The target is a KTSC domain-containing protein from Bacteroidota: MPSNVIKKFSYNTEQMILTIMFVSGKVYDYFQVPFSIFEGFRSSFSKGGFLNRNIKGKFTCKQRVVI

The starting binder is a nanobody (VHH): QVQLVESGGGLVQAGGSLRLSCAASGFTFPVDHDGWYRQAPGKQRELVAAINSGGLTEYGDSVKGRFTISRGNAKNTVYLQMNSLSVEDTAVYYCARLVFVHATRRYEWFEWYWGQGTQVTVSS

Here is the predicted structure of the unmutated complex.
């Protein structure tokens, strides 16, 4: 699981899902992410670092299947 | 066309200075922040300096006190002044802009735009 550069991300406020797309094309959904955690991620200038410290391994994650 | 174009890279002697410029054009979405990131061979891309829409700045630990990020008027140009350069600063430097794309009321959507990079090489 090498680190990747983030291309884009979105947050669904109703479902509390954070979606992250990397420049590799890989897309991950993180479930039940509180808005406060999303806001910390959005405002961080080092988003890969924030992801590793505060999101990865703490919230259910699924990689989307690319068709 | 949305575009970020870096300039100002090159070869410089240790202890020297360079100023990088990033020209942004074609952007219509609100800017969240601009930044400079770098990647040395075999290493991951890391934060060098960033500045948000309110002017708040952050620097990577290894460049604090030596590098300064700034914006030109109208926020279409972002600069990185690099002083007291060492061989450890050798890398490809990328300009990046994070914008909000607010596509629906249910989603907050953010997208990074990256320049092609400019090489900085510091020789002893």
């Amino acid at each position: 699981m090498p680190s990747n550069v983030i291309k884009k991300f979105s947050y669904n406020t109703e479902q509390m899902i954070l979606t992250i797309m990397f420049v590799s094309g890989k897309v991950y959904d993180y479930f039940q992410v509180p808005f406060s955690i999303f806001e910390g991620f959005r405002s961080s200038f080092s988003k890969g670092g924030f992801l590793n410290r505060n999101i990865k391994g703490k919230f259910t994650c699924k990689q989307r299947v690319v068709i | 066309q949305v575009q970020l174009v870096e300039s100002g890279g090159g070869l410089v002697q240790a202890g020297g200075s360079l100023r990088l410029s990033c020209a942004a054009s074609g952007f219509t979405f609100p800017v969240d922040h601009d930044g400079w990131y770098r990647q040395a061979p075999g290493k991951q891309r890391e934060l060098v300096a960033a500045i948000n829409s309110g002017g708040l700045t952050e620097y990577g630990d290894s460049v604090k006190g030596r590098f300064t990020i700034s914006r030109g008027n109208a926020k279409n140009t972002v600069y990185l002044q690099m002083n007291s350069l060492s061989v450890e600063d050798t890398a490809v430097y990328y300009c990046a802009r994070l914008v909000f794309v607010h596509a629906t009321r249910r989603y907050e959507w953010f997208e990074w735009y990256w320049g092609q990079g400019t090489q900085v090489t510091v020789s002893s």

Residues are numbered sequentially along each chain, not by an antibody scheme. The binder's CDR3 pairs backbone to backbone with the target strand K7–N12 and reaches helix residues F38 and R42. CDR1, CDR2 and framework residues surround F45, on a target loop.

All structures and binding effects here are computed, not measured. Each round alters the template, the best design so far.

## Round 1: Y107L

Binder Y107 lies against target S10 and N12. What does leucine do here?

Result: The variant comes out level in the prediction, and the template stays. L107 keeps the N12 contact, suggesting that an aromatic ring is not essential.

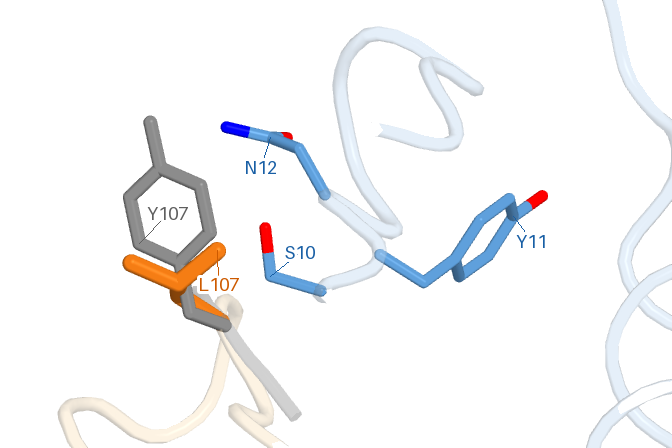
Y107L beside target S10, Y11 and N12, with the old side chain gray, the new one orange and target residues blue. The close-ups each come from a single predicted structure, whose polar contacts are dashed; the text goes by what most predictions agree on, which may be fewer bonds.

## Round 2: E58I

In CDR2, E58 rests against target F45. How does isoleucine compare?

Result: It underperforms in silico and is dropped. The complex cannot be modelled reliably, so contacts offer no explanation.

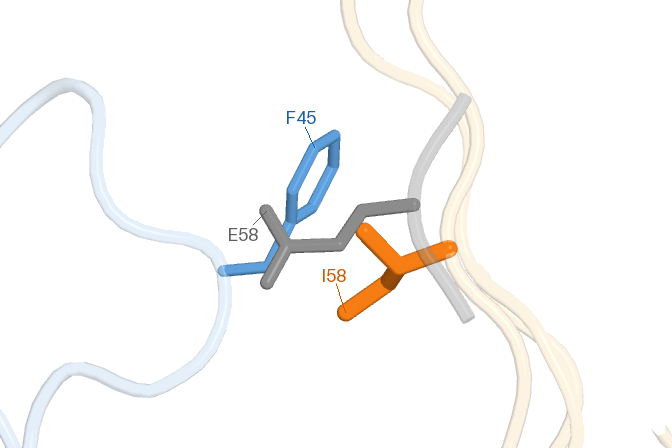
E58I beside target F45.

## Round 3: H33R

H33, in CDR1, also touches target F45. What happens with arginine?

Result: H33R comes out behind in the prediction, and histidine stays. No dependable binding arrangement emerges, though a long, positive side chain might be unwelcome near target K47.

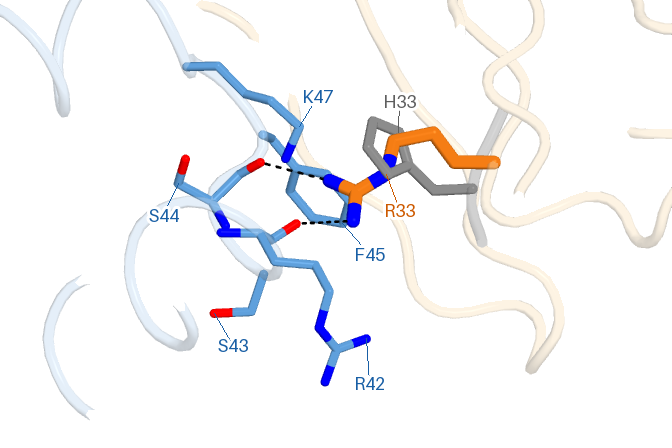
H33R with target R42, F45 and K47.

## Round 4: F110Y

In CDR3, F110 makes a backbone hydrogen bond with target F9 and sits against F9, F38 and R42. Does adding a hydroxyl matter?

Result: F110Y outperforms the template in silico and is carried forward. Y110 makes the same contacts, leaving the gain unexplained, although its polar tip may suit the surroundings of target R42.

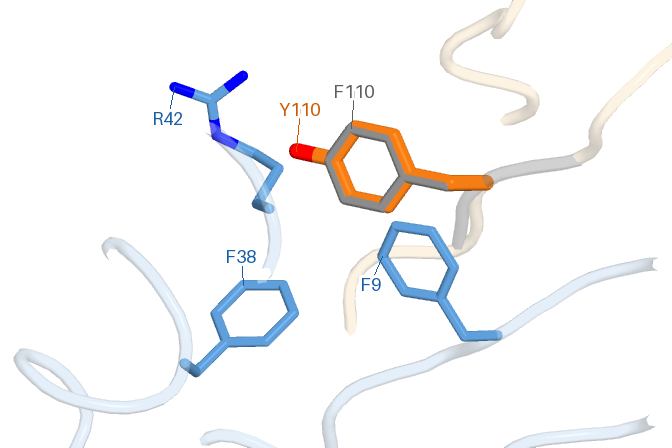
F110Y among target F9, F38 and R42.

## Round 5: R105Y

CDR3 residue R105 has a hydrogen bond to target T13 that involves the backbone. How does tyrosine fare?

Result: The substitution comes out behind in the prediction and is not kept. Y105 makes no lasting contact with the target, so arginine may help position this end of the paired strand.

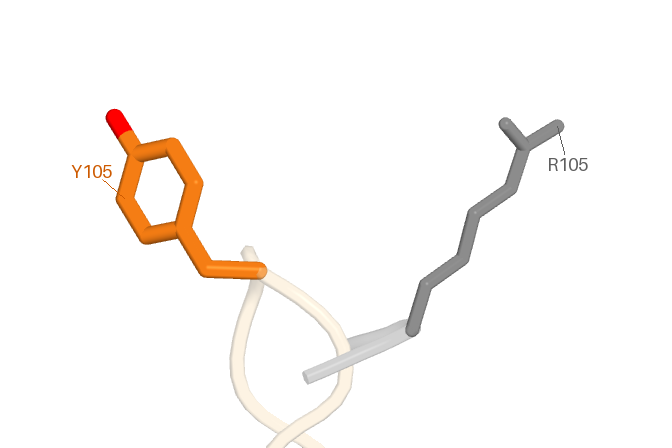
R105Y, with the old binder laid onto the new pose and no target residue close enough to draw.

## Round 6: W109E

W109, in CDR3, lies across target K8 and S10. What follows from exchanging its large ring for glutamate?

Result: W109E comes out ahead in the prediction and joins the template. E109 still touches S10 and forms a salt bridge with K8. That charge pairing probably outweighs both the lost ring and a new close approach between binder E108 and target E39, which are both negative.

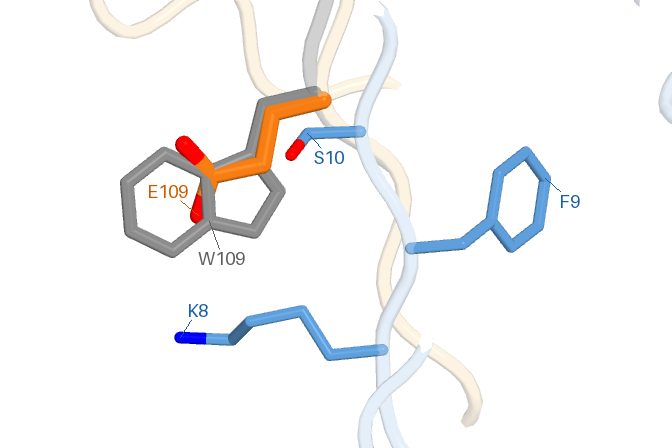
W109E beside target K8, F9 and S10.

## Round 7: L56I

L56, in CDR2, only grazes target F45. Does its isomer isoleucine behave differently?

Result: The two perform about equally in silico, so leucine remains. I56 is just as peripheral, which probably makes its branching unimportant.

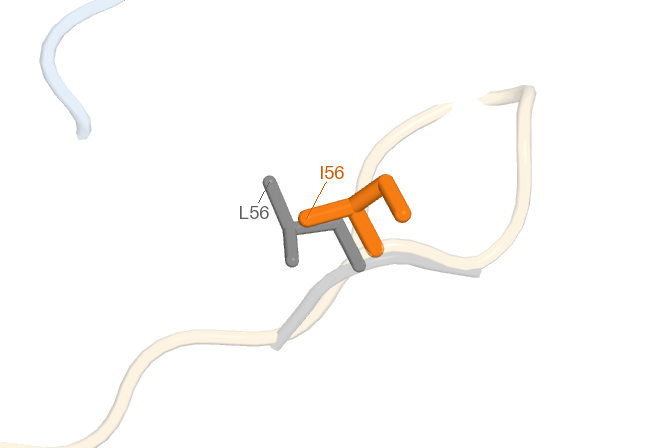
L56I, with no target residue close enough to draw.

## Round 8: E108F and Y110T

Binder E108 pairs with the backbone of target Y11, touches F38 and lies near E39. Binder Y110 pairs with target F9 and, in this template, leans on F9 and R42. What if position 108 becomes phenylalanine and 110 threonine?

Result: Together they underperform in silico, and neither is kept. Both backbone pairings survive, and F108 touches target T13, F35 and F38. T110 keeps its F9 contact and adds a hydrogen bond to that residue's backbone, but loses R42. Binder R45, F100 and Y107 gain contacts with target M1, R42 and Y11, respectively.

Extra contacts evidently need not improve a design. Losing the ring at 110 may be the cost, but neither substitution is tested alone.

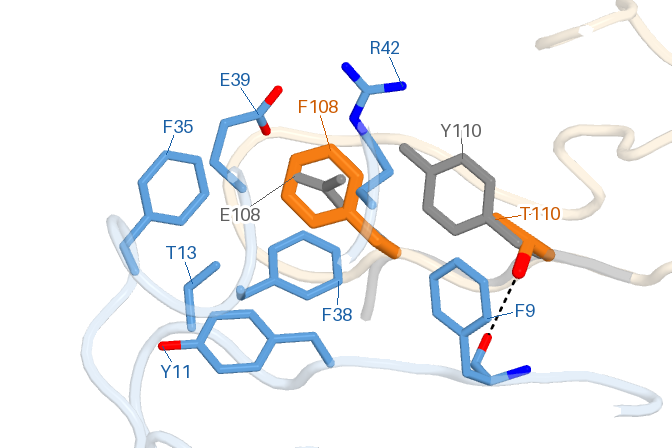
E108F and Y110T with target F9, Y11, T13, F35, F38 and R42.

## Round 9: A50F

The small CDR2 residue A50 sits against target F45. What does phenylalanine do in its place?

Result: A50F comes out far behind in the prediction and is discarded. F50 touches target F45, but binder H33 and N52 lose their contacts with it, and binder Y37 loses its hydrogen bond to the F45 backbone. The added bulk probably crowds F45 out of its niche.

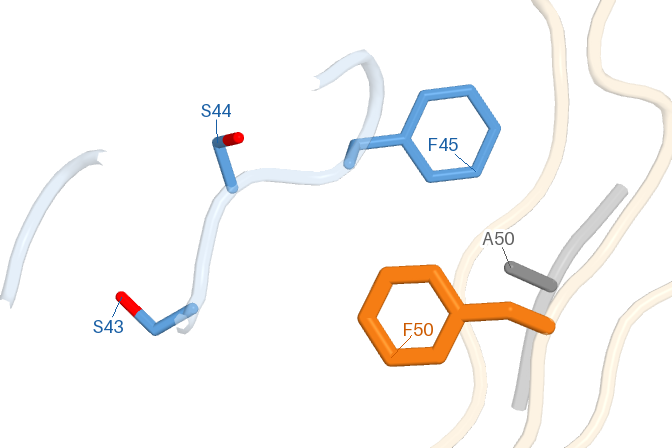
A50F beside target S43, S44 and F45.

## Round 10: H33E and E58Y

Binder H33 and E58 both flank target F45. How do glutamate at 33 and tyrosine at 58 fare together?

Result: The pair outperforms the template in silico, and both are carried forward. Each still touches F45, and E33 adds a salt bridge with target K47. Binder L56 now rests against F45, while the hydrogen bond from binder Y37 and the close approach of binder E108 to target E39 disappear.

Charge pairing at 33 would fit the earlier setback with arginine, and a flat ring at 58 may suit F45 better than branched isoleucine. Neither substitution can take the credit alone.

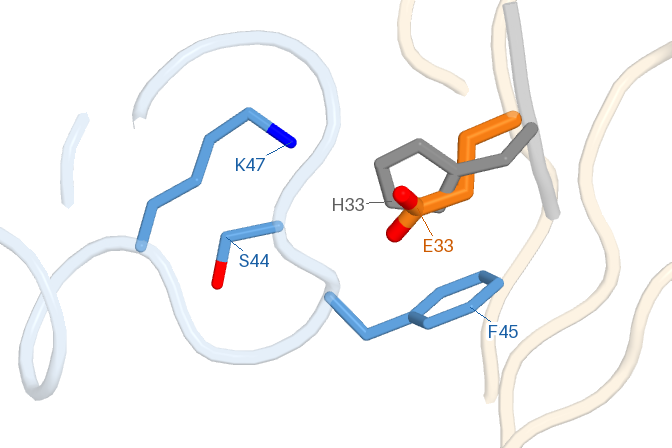
H33E beside target S44, F45 and K47.

## Round 11: L56I

With binder L56 now resting on target F45, how does isoleucine compare?

Result: Again the prediction puts them about level, and leucine stays. I56 also touches F45, so either hydrophobic shape seems adequate.

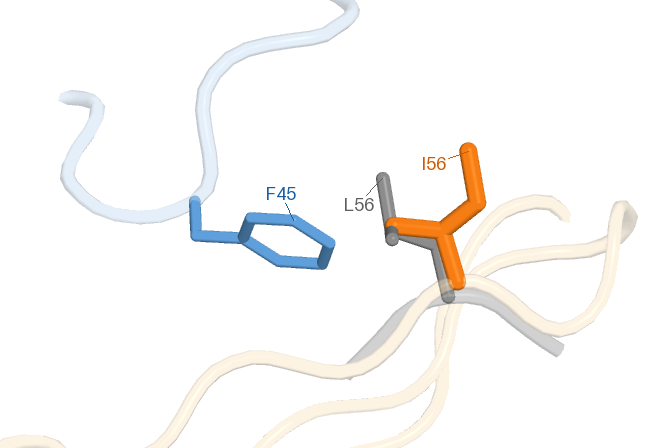
L56I beside target F45.

## Round 12: Y107A

Binder Y107 now both touches target S10 and hydrogen-bonds to it. What happens when it is trimmed to alanine?

Result: Y107A underperforms in silico, leaving the template unchanged. A107 only brushes target Y11 and N12, and binder E109 loses its salt bridge with target K8. Since leucine is tolerated in round 1, some bulk here probably matters more than the hydroxyl.

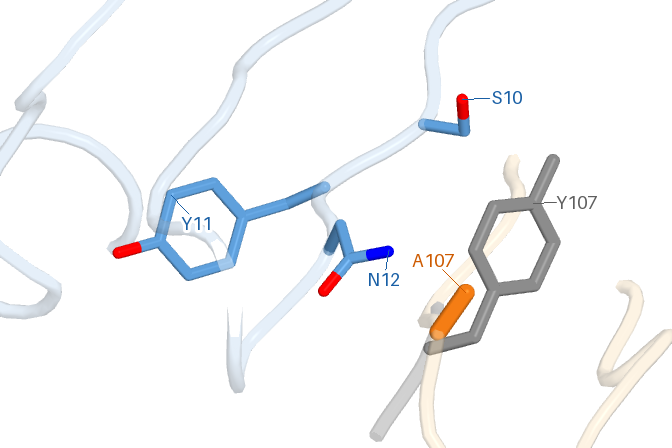
Y107A beside target S10, Y11 and N12.

## Round 13: E109R and Y110I

Binder E109 forms a salt bridge with target K8 and touches S10, while binder Y110 meets target F9, F38 and R42. What do arginine at 109 and isoleucine at 110 bring?

Result: This variant comes out far behind in the prediction and is dropped. It has no reliable modelled placement on the target. Repulsion from K8 and loss of aromatic packing are both plausible causes, and they cannot be separated.

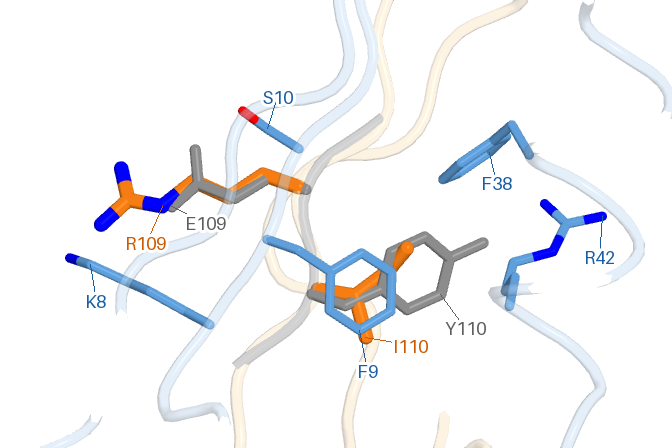
E109R and Y110I with target K8, F9, S10, F38 and R42.

## Round 14: A50Y

Binder A50 still adjoins target F45, now alongside binder E33 and Y58. How does tyrosine fare at 50?

Result: It underperforms by a wide margin in silico, so alanine stays. Y50 contacts F45, but binder E33 and N52 no longer do, and binder E109 gains packing against target K8. As with phenylalanine, the ring is probably too large for this space.

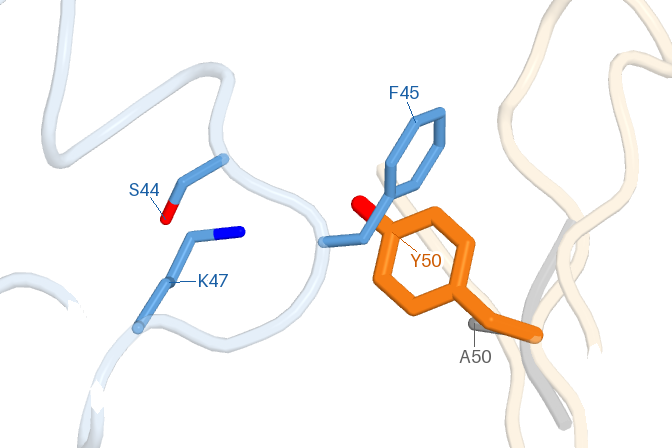
A50Y beside target S44, F45 and K47.

## Round 15: E108Q

Binder E108 now engages the target only through its backbone pairing with Y11. Does neutral glutamine change anything?

Result: E108Q roughly matches the template in silico and is not adopted. Q108 keeps the pairing and touches target F38, suggesting that the backbone matters more here than the charge.

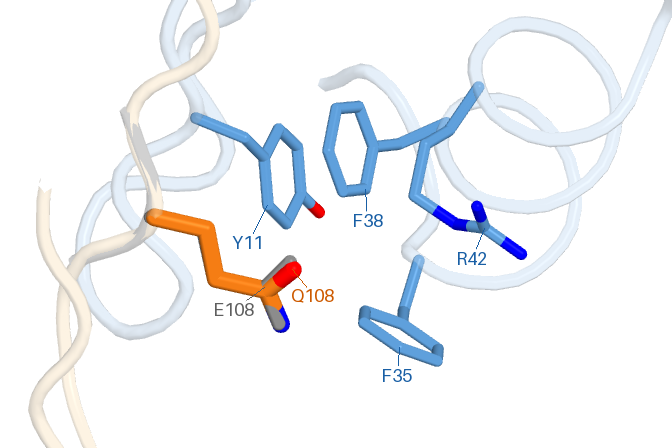
E108Q with target Y11, F35, F38 and R42.

## Round 16: F100L

F100, in CDR3, has no persistent contact with the target. What is the effect of leucine?

Result: F100L comes out ahead in the prediction and enters the template. L100 has no persistent contact either, so the interface does not explain the gain. An effect on the loop's shape is one possibility.

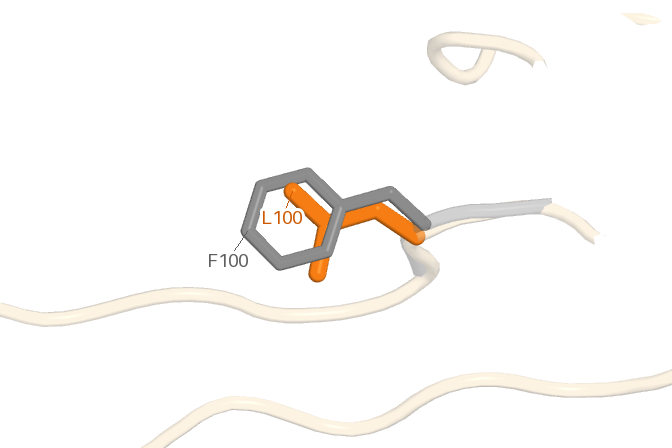
F100L, with no target residue close enough to draw.

## The final design

The best design overall carries H33E, E58Y, F100L, W109E and F110Y: QVQLVESGGGLVQAGGSLRLSCAASGFTFPVDEDGWYRQAPGKQRELVAAINSGGLTYYGDSVKGRFTISRGNAKNTVYLQMNSLSVEDTAVYYCARLVLVHATRRYEEYEWYWGQGTQVTVSS

It comes out far ahead of the start in the prediction, and its interface is modelled with confidence.

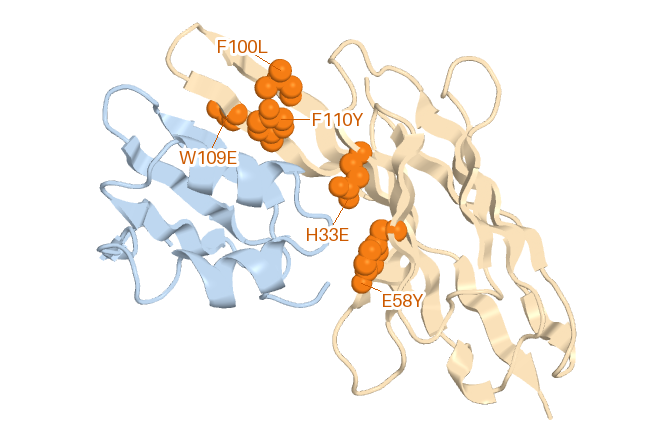
The whole final complex, with the target pale blue, the binder pale orange and side chains that differ from the start as orange spheres.

## What this target wants

The predictions favor a CDR3 that pairs with the target's strand, with binder R106, E108, Y110 and W112 bonding to the backbones of target T13, Y11, F9 and K7. Along it, they favor glutamate at 109 opposite target K8, and tyrosine at 110 against target F9, F38 and R42. Binder position 107 seems to need a sizeable side chain, while 108 accepts glutamate or glutamine. Arginine is preferred to tyrosine at 105, and leucine to phenylalanine at 100.

Around target F45, the predictions favor a small residue at binder position 50 and either leucine or isoleucine at 56. They also favor the combination of tyrosine at 58 with glutamate at 33, which reaches target K47.

The changes to avoid are large rings at 50, isoleucine at 58, alanine at 107 and arginine at 33. Arginine at 109 and non-aromatic residues at 110 also look unfavorable, though that evidence comes only from paired substitutions.